# Substitutions in a minibinder against a Hymenochaetales BRO1 domain-containing protein

The starting design is a 70-residue minibinder that lays its second helix across a BRO1 domain-containing protein from Hymenochaetales. All structures and binding effects described here are computed, and none is measured.

Target sequence, possibly one domain of the protein: MPLMDRYYAPNTPEARAHSRINENIHWEDEHHSLNETLIALCASYQALSRYISGADIYLMPRSQQELESKLKRYAYDAIHNMIAQSKSPMERGGYSRVCHMAEQSIRSVLSTDSNTTDLLNMHRRHDELKSPVEGSPGRTVATK

Starting design: MSEELKKLLKKLEKEIKILENIIEDFENMDEESKDLRATVEFIDKFDDTFNKIVFLILDIIQVIEEEAKQ

Predicted structure:
């Protein structure tokens, strides 16, 4: 059973959205515009998957607030990537709606069961990790 | 200017103010407090607000383009 299933079981909207996008199914809605719900829920799924992988976590979050901020950043990256790959425009006001829906999905999964505690502890190894493992680049200051 | 555009520009103004406050808070920190963790927290807050600004600008561009077609 994949570790993701503990957070987004296959029958959740997020897992279904991720599955539709992975199967190269049309993720445009019937009006030739981007499917806002599909993008937002898939972004939430991808954000959590990225965090669980641990591949690009430079500094481990120590609070729910820090964890949420990191997951939101991952979700924004996923949204930007999906928009960049699409040739269809978003509906009026759709960019902010997608952003908001992804944030709500992230807050919901973090408030479920012991998910926040589990995710905060997931990558901790003896509290000795101060630097990234060799070859794992940290977050850079690239924002203007 | 349409009411929708006015609302979006007001939201944009608010997000820019939030971003300014994030920058000011970090600049006002004691240099000794600006360790790696504090810097990463600043970058995360900055990126969060910056992405919201980008999404809002994209929404604003759409409204302008649609209203220009009318």
């Amino acid at each position: 059973m994949p570790l993701m299933d503990r957070y987004y079981a296959p029958n959740t909207p997020e897992a279904r959205a991720h599955s539709r996008i992975n199967e190269n199914i049309h993720w445009e809605d019937e009006h030739h515009s981007l499917n806002e719900t599909l993008i937002a829920l898939c972004a939430s799924y991808q954000a959590l998957s990225r965090y669980i992988s641990g591949a690009d976590i430079y500094l481990m979050p120590r609070s729910q607030q820090e964890l949420e901020s990191k997951l939101k950043r991952y979700a924004y990256d996923a949204i930007h990537n999906m928009i960049a790959q699409s040739k269809s425009p978003m509906e009026r006001g759709g960019y902010s709606r997608v952003c908001h829906m992804a944030e709500q999905s992230i807050r919901s999964v973090l408030s479920t069961d012991s998910n926040t505690t589990d995710l905060l502890n997931m990558h901790r190894r003896h509290d000795e990790l101060k630097s990234p493992v060799e070859g794992s680049p940290g977050r850079t200051v690239a924002t203007k | 200017m349409s009411e929708e555009l006015k609302k979006l520009l007001k939201k944009l103004e608010k997000e820019i103010k939030i971003l300014e406050n994030i920058i000011e808070d970090f600049e006002n920190m004691d240099e000794e407090s600006k360790d790696l963790r504090a810097t990463v927290e600043f970058i995360d807050k900055f990126d969060d607000t910056f992405n919201k600004i980008v999404f809002l600008i994209l929404d604003i561009i759409q409204v302008i383009e649609e209203e220009a077609k009318q």

At one end of the helix, binder L36, R37 and V40 meet the target loop spanning Y58 to R62. In the middle, binder D47, D48, N51 and F55 face a helical surface bearing target K72, R73, Y76 and H80. Further along, binder D59 hydrogen-bonds to target G94 through S96, while binder E4, E66 and E67 form salt bridges with target R92.

Each variant is made from and compared with the baseline, meaning the best design so far.

## V63->L

V63->L brings no appreciable change in predicted affinity. Leucine rests against target R92 as valine does, suggesting that either aliphatic side chain serves near the end of the helix. Contacts with target Y58 and Y95 lapse elsewhere without evident cost, and the baseline keeps valine.

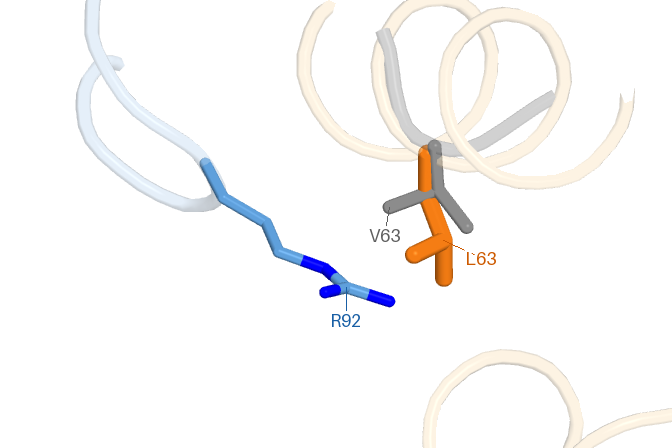
V63->L beside target R92, with the old side chain in gray, the new one in orange and the target in blue. These views use one predicted model apiece and draw its polar contacts as dashes; the description keeps to bonds found in a majority of the models.

## D59->A

D59->A leaves a far weaker predicted binder and is discarded. Aspartate lies against target G93 and Y95 and hydrogen-bonds to the backbone of G94, Y95 and S96, as well as to the S96 side chain. Alanine's methyl group can make none of these bonds, and the variant cannot be placed reliably on the target, so this network probably anchors the helix.

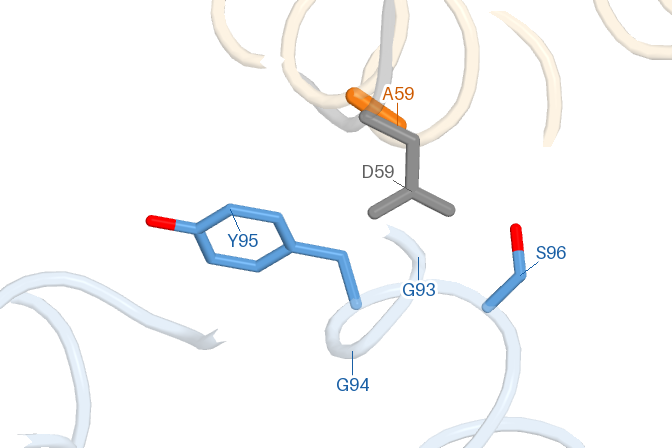
D59->A superimposed on the baseline pose, with target G93, G94, Y95 and S96.

## D48->N

D48->N is predicted to make the binder much tighter, and the variant becomes the baseline. Aspartate forms a salt bridge with target K72 and a hydrogen bond with Y76, but sits near the like-charged E103. Asparagine instead hydrogen-bonds to the backbone of target S69 and R73 and lies against R73 and Y76. The neutral amide plausibly relieves repulsion while supplying a hydrogen-bond donor that aspartate lacks.

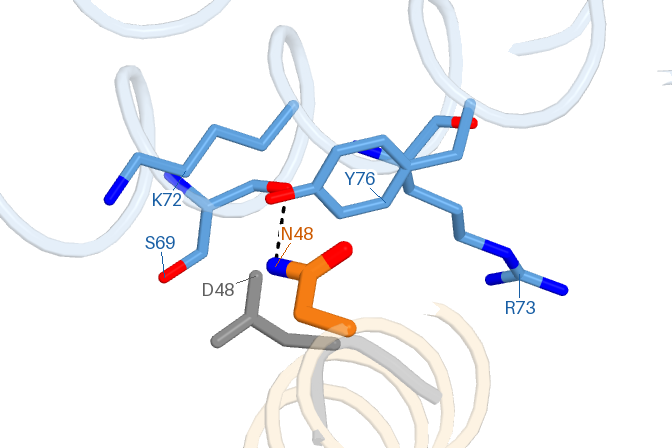
D48->N with target S69, K72, R73 and Y76.

## D44->W

For the D44->W variant, computed affinity declines sharply. In the baseline, D44 sits one turn from N48 and forms salt bridges with target K70 and R73. Tryptophan trades these for packing against target L59, E66 and K70, which apparently cannot replace the charge pairing. Aspartate stays.

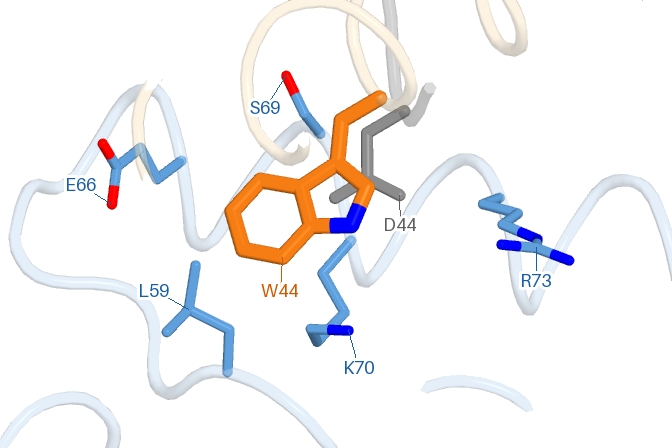
D44->W with target L59, E66, S69, K70 and R73.

## D47->E + V63->I

Carrying D47->E + V63->I, the binder is expected to bind like the baseline. Glutamate keeps the salt bridge with target R73, and isoleucine keeps the contact with target R92. Both substitutions preserve the existing chemistry, and neither is carried forward.

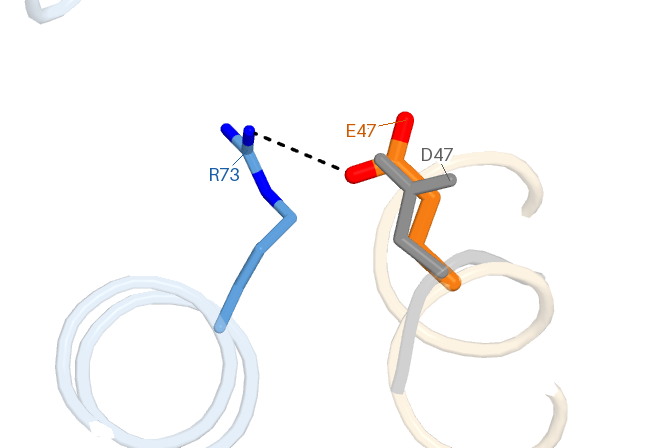
D47->E beside target R73.

## L58->E

For the L58->E variant, the modelled interface binds worse, so leucine is retained. Both side chains touch target Y95, and the contacts alone do not explain the decline. A carboxylate may be a poorer neighbor for the aromatic ring because it is costly to remove from water.

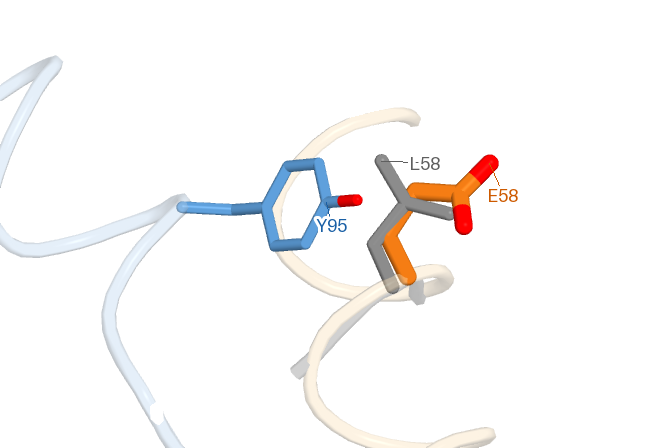
L58->E beside target Y95.

## L36->I + E41->Y

L36->I + E41->Y improves predicted affinity, and both substitutions enter the baseline. Isoleucine keeps the contact with target Y58 and adds L59. Tyrosine removes a negative charge near target E66 and spreads over Q65, E66 and S69. Binder R37 and D44 also gain packing against target E66 and S69, respectively. Less repulsion and fuller packing may both contribute, but this variant does not separate the two substitutions.

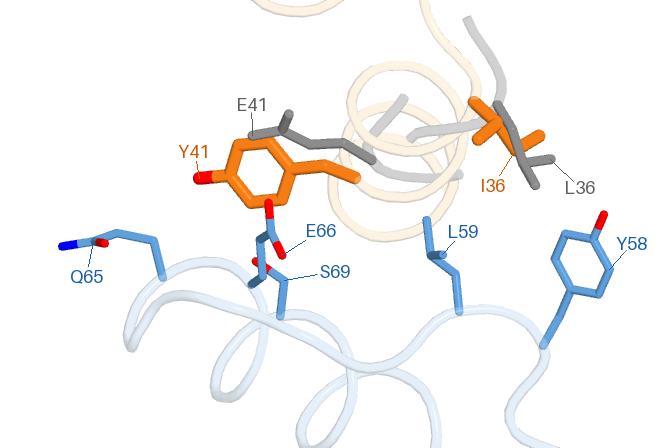
L36->I + E41->Y with target Y58, L59, Q65, E66 and S69.

## N48->H

N48->H leaves the binder much weaker in the prediction and is dropped. Histidine touches target K72 and Y76 and hydrogen-bonds to E103, but gives up asparagine's bonds to the backbone of S69 and R73. The ring probably cannot reproduce the geometry of the small amide.

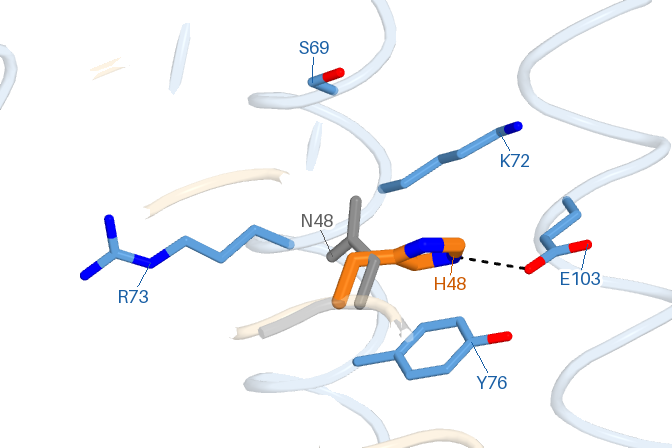
N48->H with target S69, K72, R73, Y76 and E103.

## F55->Y

F55->Y is predicted to tighten binding and joins the baseline. Phenylalanine sits among target I79, H80, Y95 and C99. Tyrosine keeps these neighbors, adds Y76 and I83, and hydrogen-bonds to H80. Its hydroxyl appears to suit the polar edge of a largely hydrophobic site, outweighing some packing lost by binder E4 and N48.

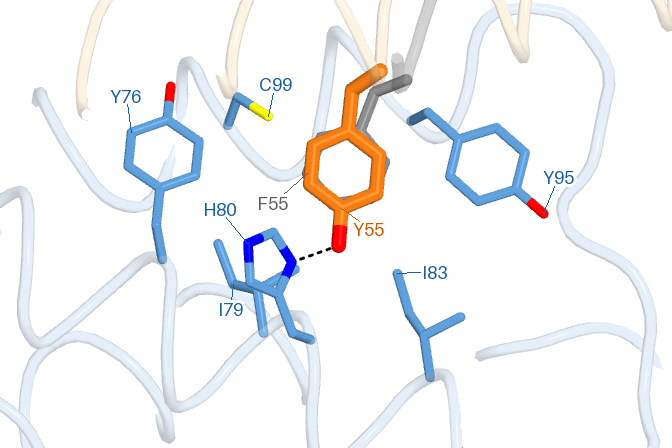
F55->Y with target Y76, I79, H80, I83, Y95 and C99.

## V40->W

For the V40->W variant, predicted affinity falls steeply, and valine stays. Both residues contact target Y58 and L59, but with tryptophan, binder I36 and D44 lose packing against target Y58 and K70, and binder D47 loses its salt bridge with R73. The bulky ring may disturb how the helix seats.

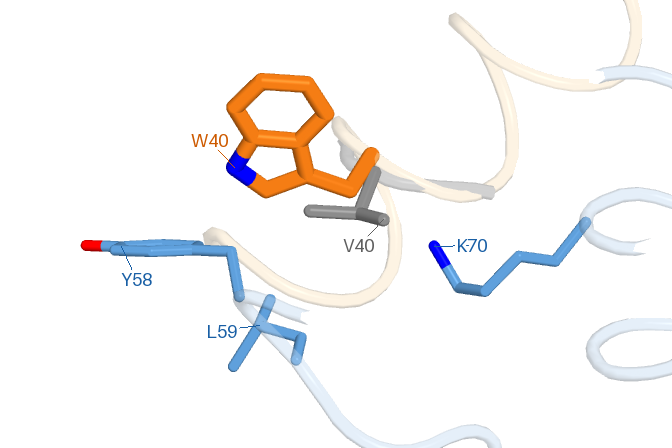
V40->W with target Y58, L59 and K70.

## Y41->D

Carrying Y41->D, the binder is computed to bind worse than the baseline. Aspartate hydrogen-bonds to target Q65, but gives up tyrosine's packing across Q65, E66 and S69 and returns a negative charge to the vicinity of E66. This patch seems to prefer the neutral ring, which is kept.

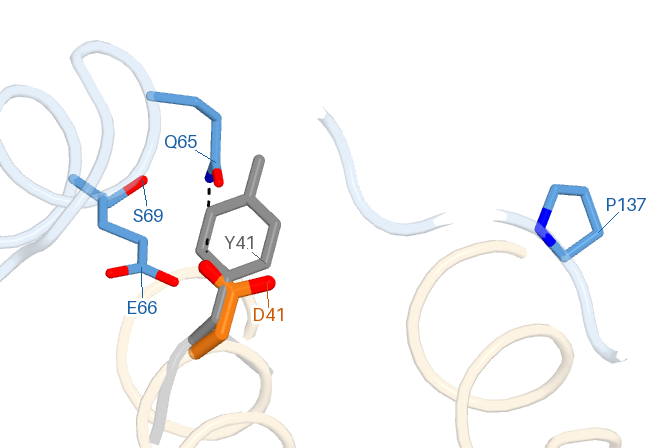
Y41->D with target Q65, E66 and S69.

## D44->L

For the D44->L variant, the interface is predicted to bind far worse. Leucine lies against target S69, K70 and R73 but cannot form aspartate's salt bridges, and contacts shift around binder I36, R37 and Y41. As with tryptophan, nonpolar contact seems a poor substitute for charge, and the baseline stands.

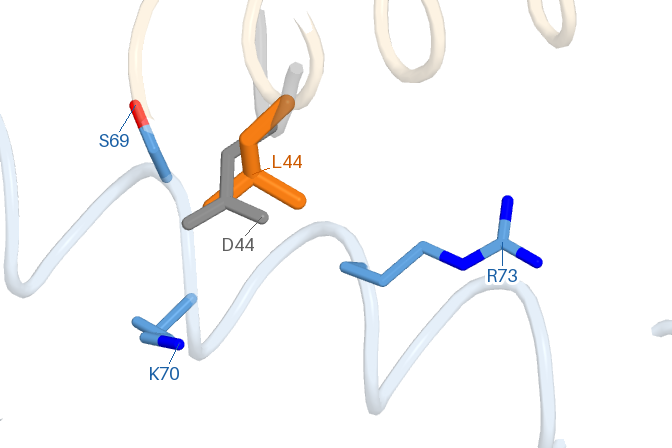
D44->L with target S69, K70 and R73.

## E4->V + R37->D

E4->V + R37->D causes a large decline in predicted affinity and is discarded. No dependable binding arrangement emerges. In the baseline, E4 on the first helix pairs with target R92, while R37 forms a salt bridge with target E66, hydrogen-bonds to the M60 backbone and rests against L59 and R62. Reversing the charge beside target E66 is a plausible cause, although the loss of E4 may contribute.

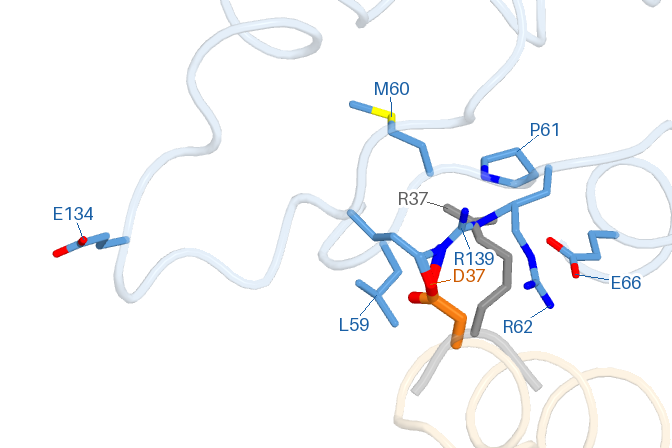
R37->D with target residues including L59, M60, R62 and E66.

## V63->L + E66->M

V63->L + E66->M leaves a predicted binder about as good as the baseline, which is retained. Leucine makes fuller contact with target R92, which valine now only grazes. Methionine also touches R92, but the salt bridges from binder E66 and E67 disappear. Packing may offset the lost pairing, or those bridges may contribute little.

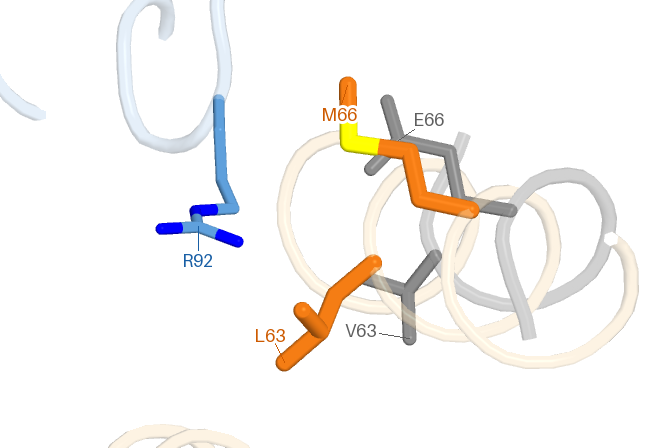
V63->L + E66->M beside target R92.

## D44->N

D44->N is expected to loosen binding and is not adopted. Asparagine offers a hydrogen bond to target R73 in place of the salt bridges with K70 and R73 and the packing against S69 and K70. Because size hardly changes, the decline points to the value of the negative charge.

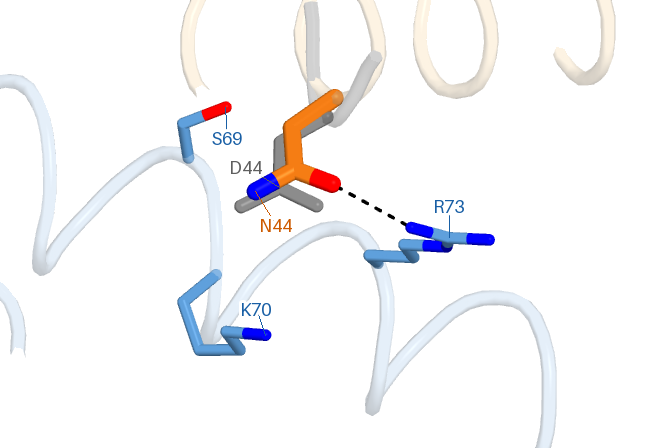
D44->N with target S69, K70 and R73.

## V40->Y

For the V40->Y variant, modelled affinity declines, and valine remains. Tyrosine touches target L59 but loses Y58, and binder I36, R37 and D44 lose packing against target Y58, L59 and K70, respectively. Together with the tryptophan variant, this suggests limited room at position 40.

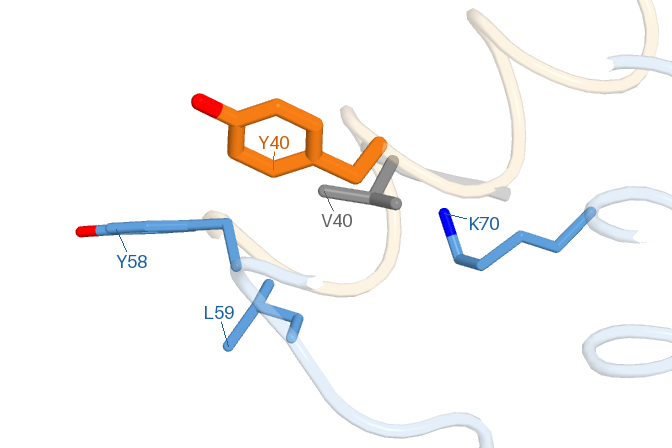
V40->Y with target Y58, L59 and K70.

## I22->R + D44->L

Carrying I22->R + D44->L, the binder is predicted to bind far worse, and neither substitution is kept. Position 22, on the first helix, makes no persistent target contact with either side chain. Leucine again forfeits the salt bridges with target K70 and R73, and its effect when tried alone is probably enough to explain the result.

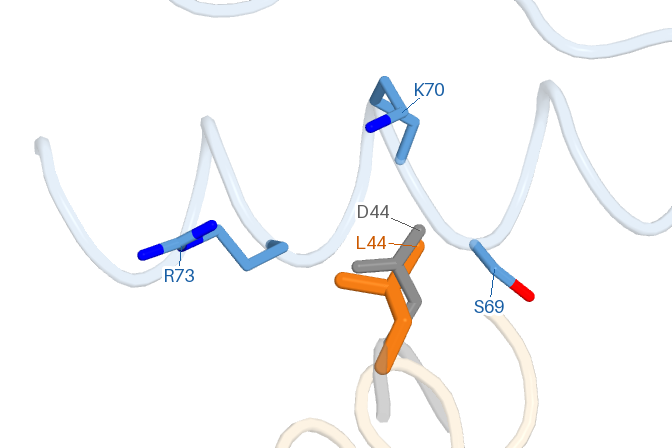
D44->L, from the paired variant, with target S69, K70 and R73.

## N21->D + N48->Q

For the N21->D + N48->Q variant, the computed interface binds much worse, leaving the baseline unchanged. Neither residue at position 21 engages the target consistently. Glutamine still touches target K72 but loses the backbone hydrogen bonds to S69 and R73. Its extra methylene probably misplaces the amide, though an effect of N21->D cannot be excluded.

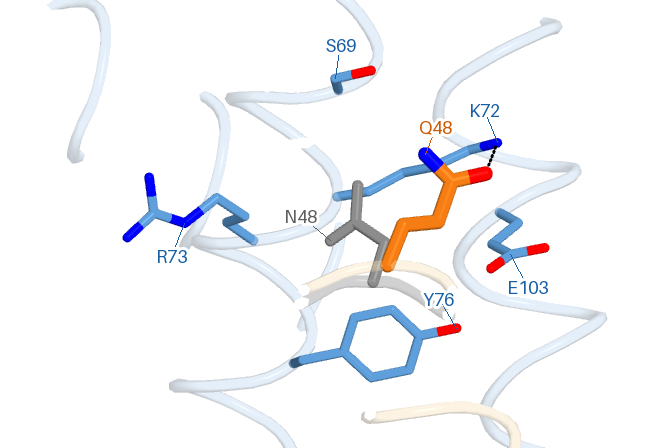
N48->Q with target S69, K72, R73, Y76 and E103.

## L36->I + E41->Y + D48->N + F55->Y

The best design carries these four substitutions, all on the second helix. It is predicted to bind far better than the starting design, and its interface is modelled with confidence.

Final design: MSEELKKLLKKLEKEIKILENIIEDFENMDEESKDIRATVYFIDKFDNTFNKIVYLILDIIQVIEEEAKQ

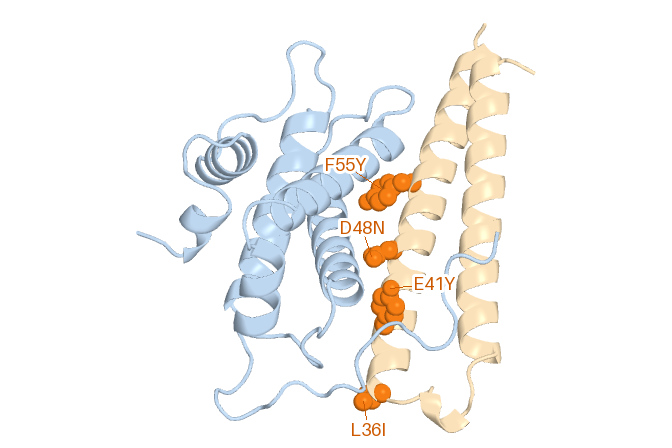
The final complex, with the target in pale blue, the binder in pale orange and the side chains that differ from the start as orange spheres.

## What the target wants from a binder

The predictions favor a helix with closely matched polar groups. Binder D59 engages the target backbone from G94 to S96, D44 pairs with target K70 and R73, and the short, neutral amide of N48 reaches the backbone of target S69 and R73. Binder R37 beside target E66 also appears worth keeping, although it is changed only together with E4.

Around these, the predictions favor tyrosine at 55 beside target H80, tyrosine at 41 across target Q65 to S69, leucine at 58 against target Y95, and aliphatic residues at 36 and 40 by target Y58 and L59. Position 47 accepts either acid, and positions 63 and 66 tolerate the nonpolar substitutions tried near target R92.

Predicted binding suffers with large aromatics at 40, an acid at 41 or 58, a neutral residue at 44, an acidic or larger side chain at 48, or removal of the carboxylate at 59.